Side-chain changes in a nanobody against CheX

Target, the bacterial chemotaxis protein CheX: MNQELVIDKTIVSEFINAVKKVLNITAGEDVKDQVSYLEKSAEIPGEISATIDIEGDLRGKVAVSFARDYARTITSKIIGCDESELSEEDVEEGMGEIVNQVTGKVRTDLWNYGYRFNISIPEIINAPISQIQTYEIIPVHIIVFKANKSMFAVQINVQEKNIL

Starting nanobody: QVQLQESGGGLVQAGGSLRLSCAASGSIPDRFLWTWYRQAPGKQREWVATMFADGDTFYASSVEGRFTLSRDNAKNTVYLQMNSLKPEDTAVYYCNLITYDGSYWGQGTQVTVSS

Predicted structure:
């Protein structure tokens, strides 16, 4: 029987760094990580979530969850328009772009540590991070970030393949 | 190893005020989230407000401007000052502390706002 395996702290750090960098570059947002912990379910607030699957030397699911007002703010900055001009579909696309760029940057940065993996197309769920289906035997890391007027969470339900 | 105890709930008329307290036992790490949630009968649990370790506070839109978080570091206690209370604020209020080693919950305290 396989034990639950906690991913290396280096991998968690790369996700933290990717979130900070992506939000800074795409939306001019400076965010700060606050706490990282293992949890089976998170009760961190959020109204819209984006998920992405990864497969390879790392496997599992990554999710980002925002308050809807923050998602609209971020999307408006990515697109370069007023928030009043955004459709709900625009916000969903902005959410997908964020999780895609975060996971893509992690993929690029972990290349230097020998990790190789593929990234799926993002999926959008109009629900908080606690509603996101996880792989039962893979530990769930939650990272909480603080932005200027919002807080948000990133969920890392990922394991290193072939550890056994 | 952290235990939380809420207090300060009760019955109050609309427009009134209450102050909830959440006292933590043991040592609190340098990084944490200290959060109030509430749950009305038949409803899902709802986020109310969060305090970060640096003292920054964030509020749900339904309570912003009426509720204020504060902390007494000497007593390891966070307070939720609830002003201009409305009947829709009626709920059991739960205190939650998240640290690097997990999530801790209090038992809840009932707040009832009569019209």
């Amino acid at each position: 029987m396989n034990q639950e395996l906690v991913i290396d702290k280096t991998i968690v750090s790369e996700f933290i760094n990717a979130v900070k960098k992506v939000l800074n570059i795409t939306a001019g947002e400076d965010v700060k990580d606050q706490v990282s912990y293992l949890e089976k379910s998170a009760e961190i607030p959020g109204e819209i979530s984006a998920t992405i699957d990864i497969e390879g030397d790392l496997r599992g699911k990554v999710a980002v969850s925002f308050a809807r007002d923050y998602a609209r703010t971020i999307t408006s900055k990515i697109i370069g328009c007023d928030e009043s001009e955004l459709s709900e579909e625009d916000v969903e696309e902005g959410m997908g772009e964020i999780v895609n760029q975060v996971t893509g940057k992690v993929r690029t940065d972990l290349w230097n540590y020998g990790y190789r993996f593929n990234i799926s197309i993002p999926e959008i769920i109009n629900a908080p991070i606690s509603q996101i289906q996880t792989y039962e035997i893979i530990p769930v890391h939650i990272i909480v970030f603080k932005a200027n007027k919002s807080m948000f969470a990133v969920q890392i339900n990922v394991q290193e393949k072939n550890i056994l | 190893q952290v235990q939380l105890q809420e207090s300060g709930g009760g019955l109050v008329q609309a427009g009134g005020s209450l102050r909830l307290s959440c006292a933590a036992s043991g040592s609190i790490p340098d990084r944490f989230l200290w959060t109030w949630y509430r749950q009305a009968p038949g409803k899902q649990r709802e986020w109310v407000a969060t305090m970060f370790a640096d003292g920054d506070t964030f509020y749900a839109s339904s309570v912003e401007g009426r509720f204020t978080l504060s902390r007494d570091n000497a007593k390891n206690t966070v307070y939720l000052q609830m002003n201009s209370l409305k009947p829709e604020d009626t709920a059991v209020y739960y205190c939650n502390l998240i640290t690097y080693d997990g999530s801790y919950w209090g038992q809840g305290t009932q707040v009832t706002v009569s019209s």

The site spanned CheX strands carrying Gln34, Val35, Tyr37, Val144, Lys146 and Met151, together with nearby loops, including Glu43 to Gly46. At the start, the nanobody's CDR1 lay against Gln34 and Val35, CDR2 against Lys146 and Met151, CDR3 against Val35 and Tyr37, and the framework against Glu43 and Pro45. Numbering is sequential along each chain, without an antibody scheme, and every change is in the nanobody. All structures were modelled and all binding effects predicted from them, not measured.

1. With F52L, binding was predicted to be poorer than for the starting design. In CDR2, Phe52 had packed against CheX Gln34, Lys146 and Met151. The smaller leucine no longer reached Met151, and the framework's Arg45 lost its salt bridge to CheX Glu43. New packing elsewhere apparently did not compensate in this setting.

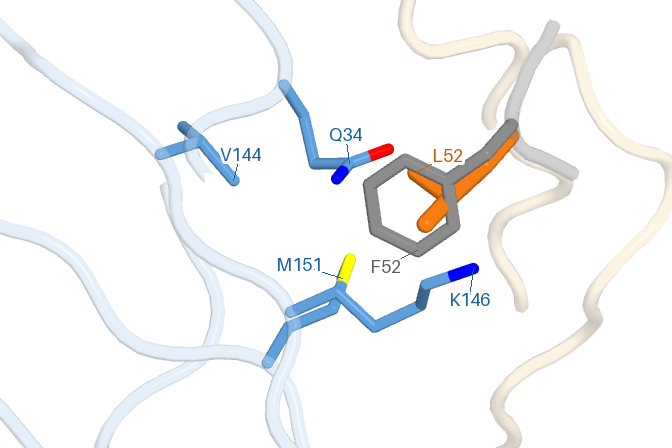
F52L, with the old side chain in gray, the new in orange, and CheX Gln34, Val144, Lys146 and Met151 in blue. Throughout, dashed lines are the polar contacts of just the one model drawn; the text follows the consensus of the predictions, so the two can differ.

2. The CDR3 changes I98L and Y100P seemed to hurt predicted binding badly. Ile98 had contacted CheX Val35 and Tyr37, whereas leucine kept only Tyr37. Proline packed on Val35, which Tyr100 had merely grazed, but it also restricts the backbone and may have strained the loop. Either change could have been responsible.

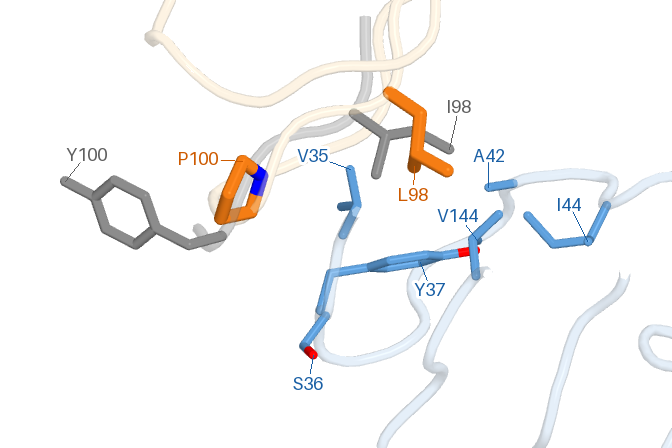
I98L and Y100P near CheX Val35, Ser36 and Tyr37.

3. For F58Y, the computed verdict was a loss. Tyrosine preserved this CDR2 position's packing on CheX Lys146, Lys149 and Ser150 and added a hydrogen bond to the Ala147 backbone. The contacts did not explain the result, though a partly buried hydroxyl can cost more in lost hydration than its new bond repays.

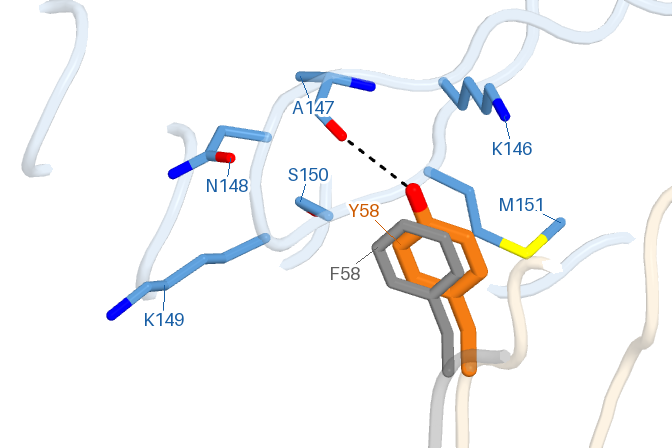
F58Y beside CheX Lys146, Ala147, Lys149 and Ser150.

4. The mutant bearing T50N and F52H fell far short of the best design so far in the predictions. Both original CDR2 residues had packed on CheX Met151, and both replacements were more polar, plausibly a poor match for methionine. The mutant could not be placed reliably on CheX, so its contacts remained unknown.

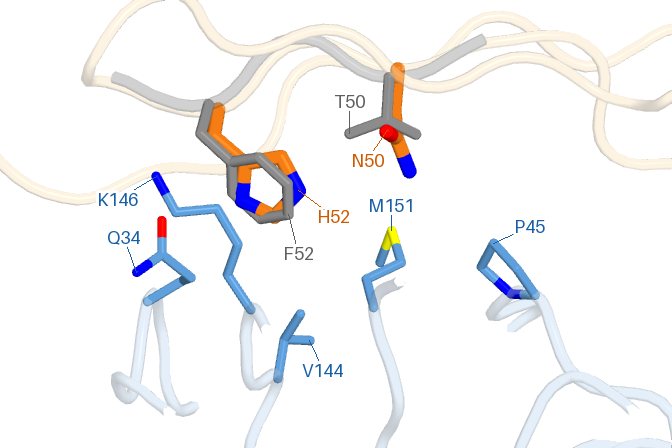
T50N and F52H with CheX Gln34, Lys146 and Met151.

5. With F52I and G102R, binding was expected to be poorer. Isoleucine kept the contact with CheX Lys146 but gave up Gln34 and Met151. In CDR3, Gly102 had brushed CheX Tyr37 and Leu38, while arginine found no lasting partner. The nanobody's Arg45 again lost its salt bridge, and the blame could not be divided between the changes.

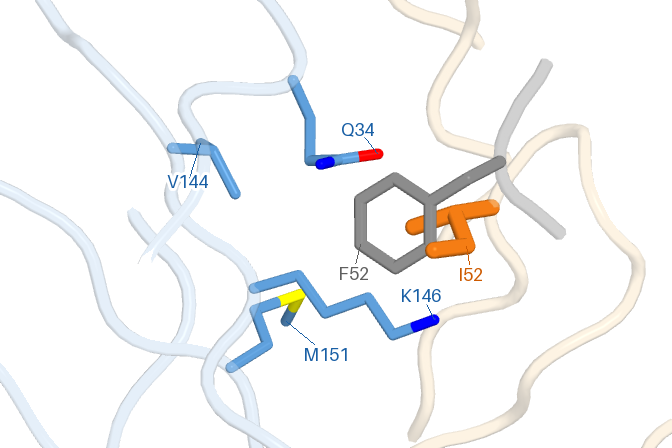
F52I with CheX Gln34, Val144, Lys146 and Met151.

6. The L33M change seemed to help predicted binding. In CDR1, Leu33 had packed on CheX Val35 and Val144, and methionine kept both while also reaching Ile44 and Met151. The nanobody's Phe52 gained contact with Val144, and its Phe58 with Met151. A longer, flexible side chain probably filled this hydrophobic patch more completely. This mutant became the best design so far.

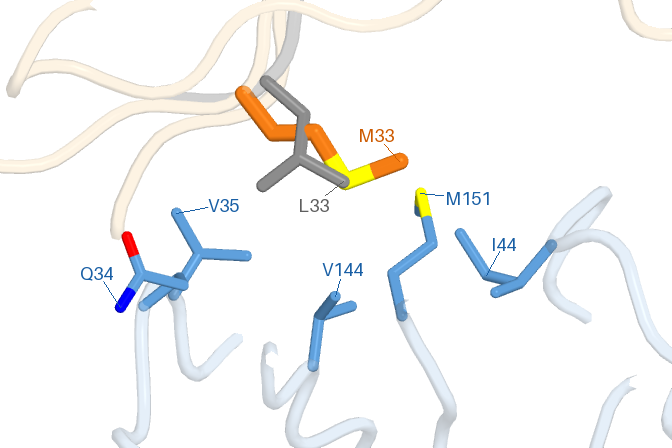
L33M among CheX Val35, Ile44, Val144 and Met151.

7. For D101G, the computed verdict was a loss. Asp101 in CDR3 had made no stable contact, and glycine only skimmed CheX Ser36. The interface offered no explanation, although glycine may have loosened the loop.

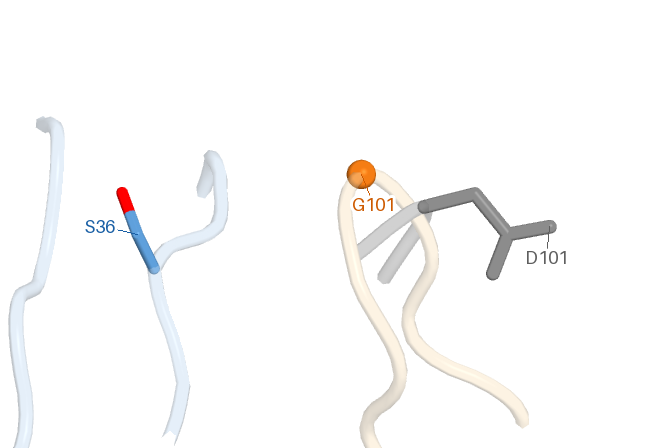
D101G near CheX Ser36.

8. The mutant bearing T50D was predicted to perform far below the best design so far. Aspartate still touched CheX Met151, as threonine had, but the nanobody's Met33 lost Val35 and its Phe58 lost Met151. A charge beside a nonpolar side chain, with no partner to offset it, probably disturbed the surrounding packing.

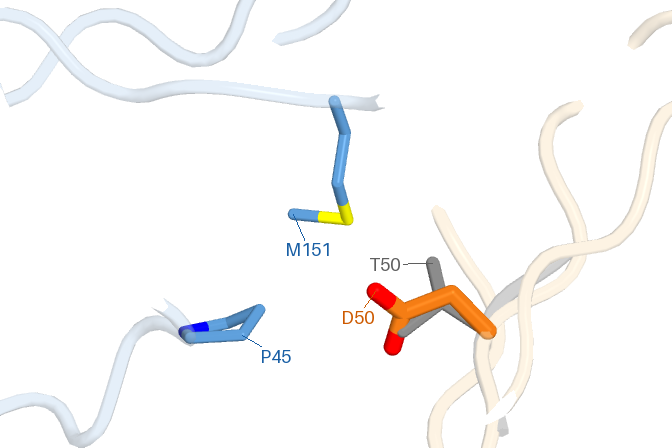
T50D beside CheX Pro45 and Met151.

9. With F52G and Y100G, binding was likely to be poorer. Removing the Phe52 ring erased its packing on CheX Gln34, Val144, Lys146 and Met151, while position 100 remained marginal. The nanobody shifted, gaining framework contacts with CheX Ile44, Gly46 and Glu47 but losing the bonds between its Arg31 and CheX Asp33. Neither change was tested alone.

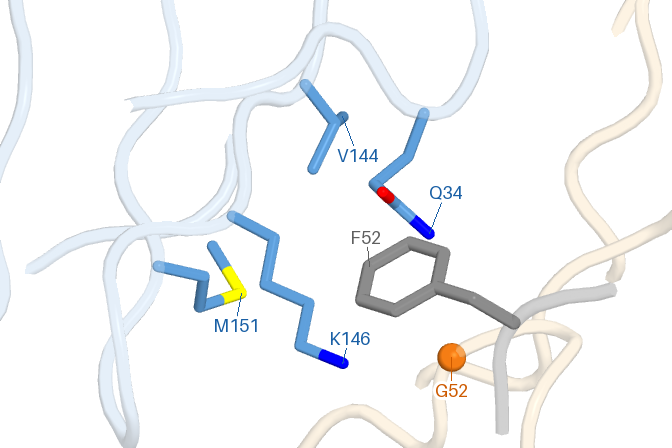
F52G with CheX Gln34, Val144, Lys146 and Met151.

10. The R31M and I98L changes seemed to do great harm to predicted binding. Arg31 in CDR1 had formed a salt bridge and a backbone hydrogen bond with CheX Asp33, and methionine replaced neither. Residue 98 moved from CheX Tyr37 to Ala42, and in the shifted pose the nanobody's Met33 left Val35 and Val144. That lost hydrophobic packing may have mattered as much as the charge.

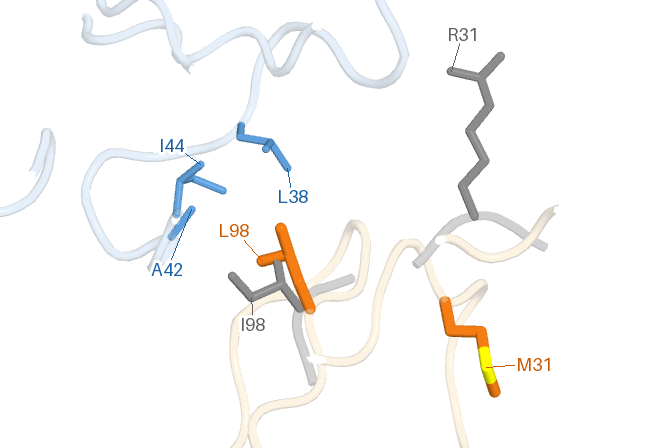
R31M and I98L, with the previous binder overlaid on the new pose, and CheX Leu38, Ala42 and Ile44.

11. For D54W, the computed verdict was a large loss. Asp54 in CDR2 had formed a salt bridge with CheX Lys146, whereas tryptophan made no persistent contact. The nanobody's Phe52 also lost its hold on that lysine, suggesting that the bulky ring unsettled a neighbour as well as removing a charge.

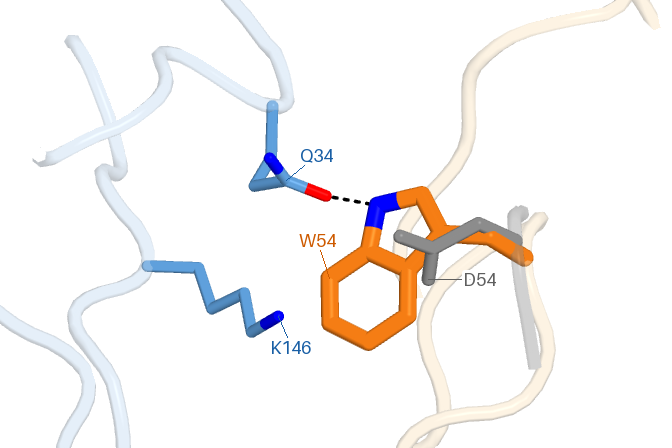
D54W near CheX Gln34 and Lys146.

12. The mutant bearing F52S and D54Y trailed the best design so far by a wide predicted margin. Both new side chains only grazed CheX Gln34, so the ring's packing and the Asp54 salt bridge to Lys146 disappeared together. The pose shifted, and extra framework contacts apparently could not make up for the weakened CDR2.

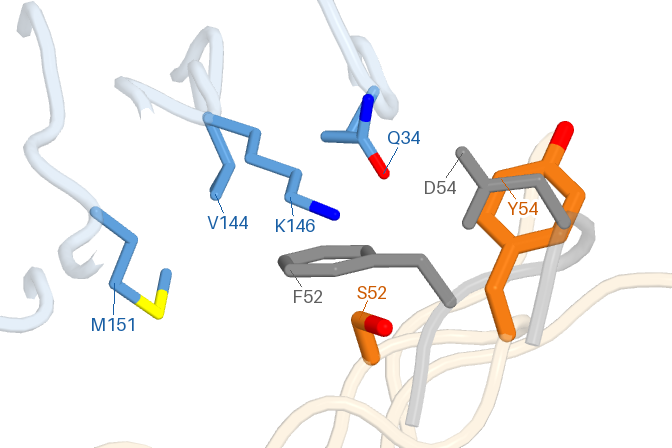
F52S and D54Y with CheX Gln34, Val144, Lys146 and Met151.

13. With F52L and I98V, binding was predicted to be better. Leu52 kept only CheX Gln34, and the smaller Val98 retained CheX Tyr37. The nanobody shifted, giving up Arg31's bonds to CheX Asp33, while its Met33 gained CheX Tyr37 and its framework Tyr37 and Trp47 gained CheX Ile44 and Gly46. Since F52L alone had hurt the starting design, the benefit probably depended on the combination, perhaps by allowing a snugger fit. Both changes joined L33M in the best design so far.

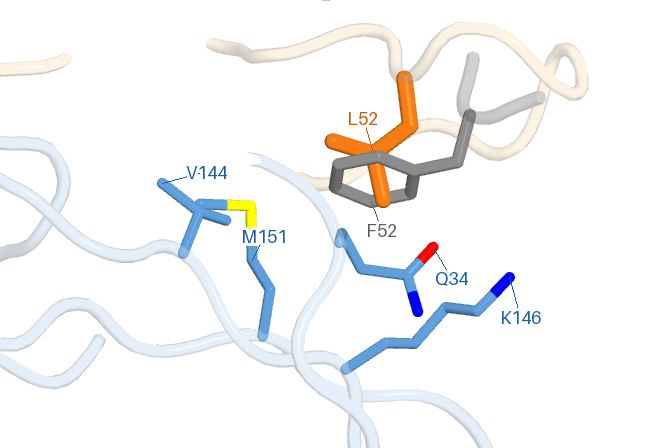
F52L with CheX Gln34, Val144, Lys146 and Met151.

14. The D54Y change seemed to make little difference to predicted binding and was not kept. Tyrosine gave up the salt bridge to CheX Lys146 and found no regular contact. The nanobody's Asp56 still paired with that lysine, which may have sufficed in this pose. The earlier cost of tryptophan may therefore have reflected its bulk or its different surroundings.

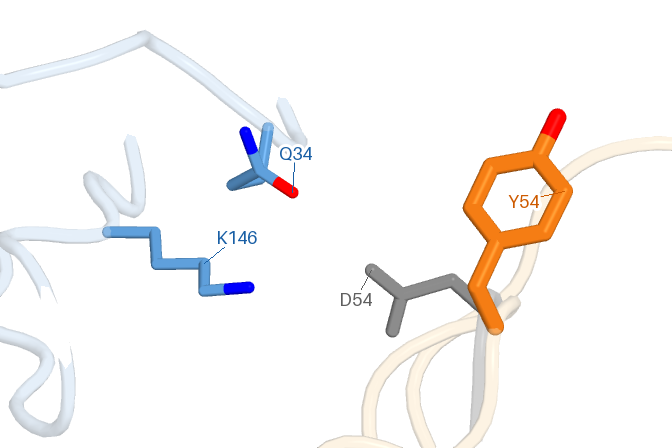
D54Y near CheX Gln34 and Lys146.

15. For T50V and D56Y, the computed verdict was a large loss. Val50 kept CheX Met151 and added Pro45, but Tyr56 merely packed on Lys146 where aspartate had formed a salt bridge. The pose shifted and the nanobody's Met33 lost CheX Val35. The missing charge was a plausible cause, though valine could not be cleared.

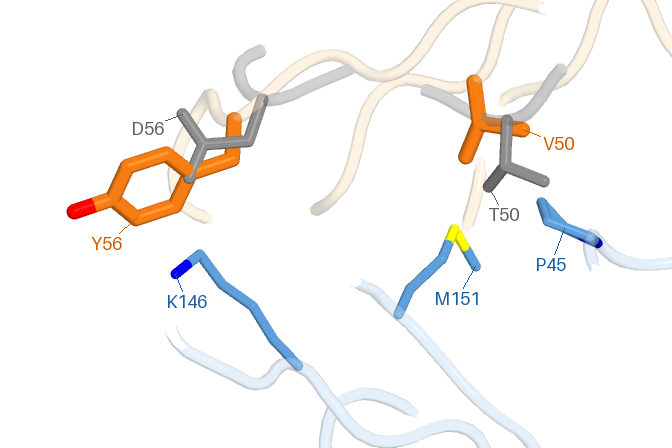
T50V and D56Y with CheX Pro45, Lys146 and Met151.

16. The mutant bearing D54N and D56Y was predicted to do far worse than the best design so far. Both salt bridges to CheX Lys146 vanished and the nanobody adopted a different pose, with Tyr56 on CheX Val35 and Tyr37, and Asn54 just brushing Tyr37 and Glu39. The acidic pair had probably helped hold CDR2 in place.

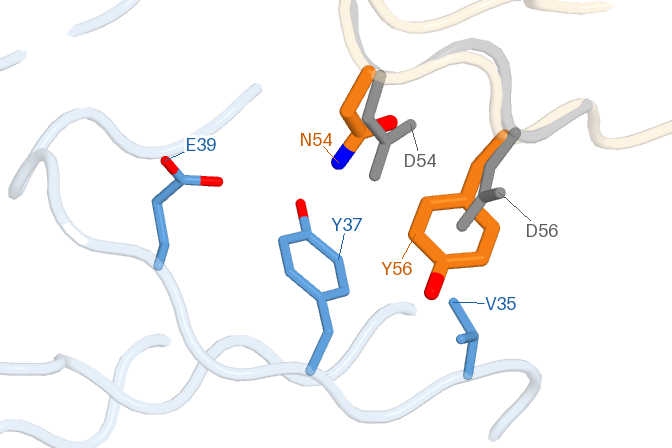
D54N and D56Y, with the previous binder overlaid on the new pose, near CheX Val35, Tyr37 and Glu39.

17. With N96G, binding was expected to be much poorer. Asn96, at the base of CDR3, had only lightly touched CheX Glu39, and glycine made no stable contact. Elsewhere, the nanobody's Trp47 lost CheX Glu47 and Ala67, and its Ala60 lost Glu47. Asparagine may have supported the nanobody's shape, an indirect role that its own contact would not reveal.

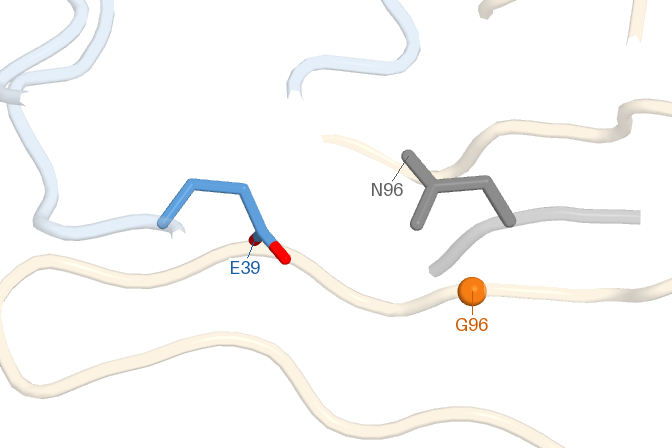
N96G near CheX Glu39.

18. The L52Y and F58H changes seemed to hurt predicted binding severely. Tyr52 added CheX Lys146 to its Gln34 contact, while His58 lost Met151 and hydrogen-bonded to the backbone of Asn148 and Ser150. The pose shifted, separating the nanobody's Met33 from CheX Tyr37. As with F58Y, new hydrogen bonds brought no net benefit, although here either change could have caused the loss.

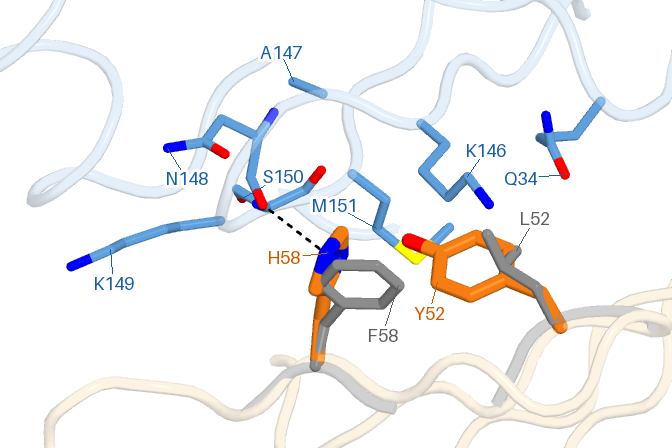
L52Y and F58H, with the previous binder overlaid on the new pose, beside CheX Gln34, Lys146, Asn148, Ser150 and Met151.

The best design overall was mutant 13, carrying L33M, F52L and I98V. It was predicted to bind better than the start, and its interface was modelled with confidence.

Final nanobody: QVQLQESGGGLVQAGGSLRLSCAASGSIPDRFMWTWYRQAPGKQREWVATMLADGDTFYASSVEGRFTLSRDNAKNTVYLQMNSLKPEDTAVYYCNLVTYDGSYWGQGTQVTVSS

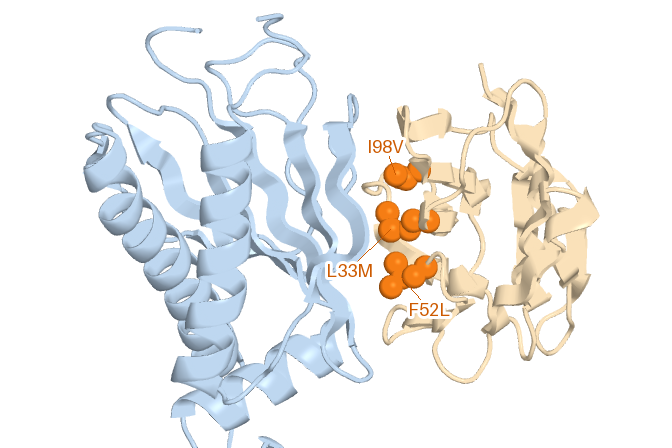
The final complex, with CheX in pale blue, the nanobody in pale orange and the changed side chains as orange spheres.

Against CheX, the predictions favored a hydrophobic centre with an acidic edge. At the centre, they favored flexible methionine at nanobody position 33 over CheX Val35, Tyr37 and Val144, with uncharged Thr50 and aromatic Phe58 against Met151. Leu52 and Val98 were favored together in the Met33 background, although leucine at 52 alone was not. At the edge, CheX Lys146 appeared to want an acidic partner: Asp54 was replaceable by tyrosine in the final pose, whereas both mutants lacking Asp56, each with a second change, fared badly. The framework also carried much of the interface, with the nanobody's Tyr37, Arg45 and Trp47 along CheX Glu43 to Glu47, and its Trp105 on Glu39 and Glu43.

The predictions argued against a charge at nanobody position 50, polar rings at 58, tryptophan at 54, and glycine at 96 or 101, even where the original side chain made little contact. Leucine at 98 and very small residues at 52 also looked unfavorable, but were tried only alongside other changes.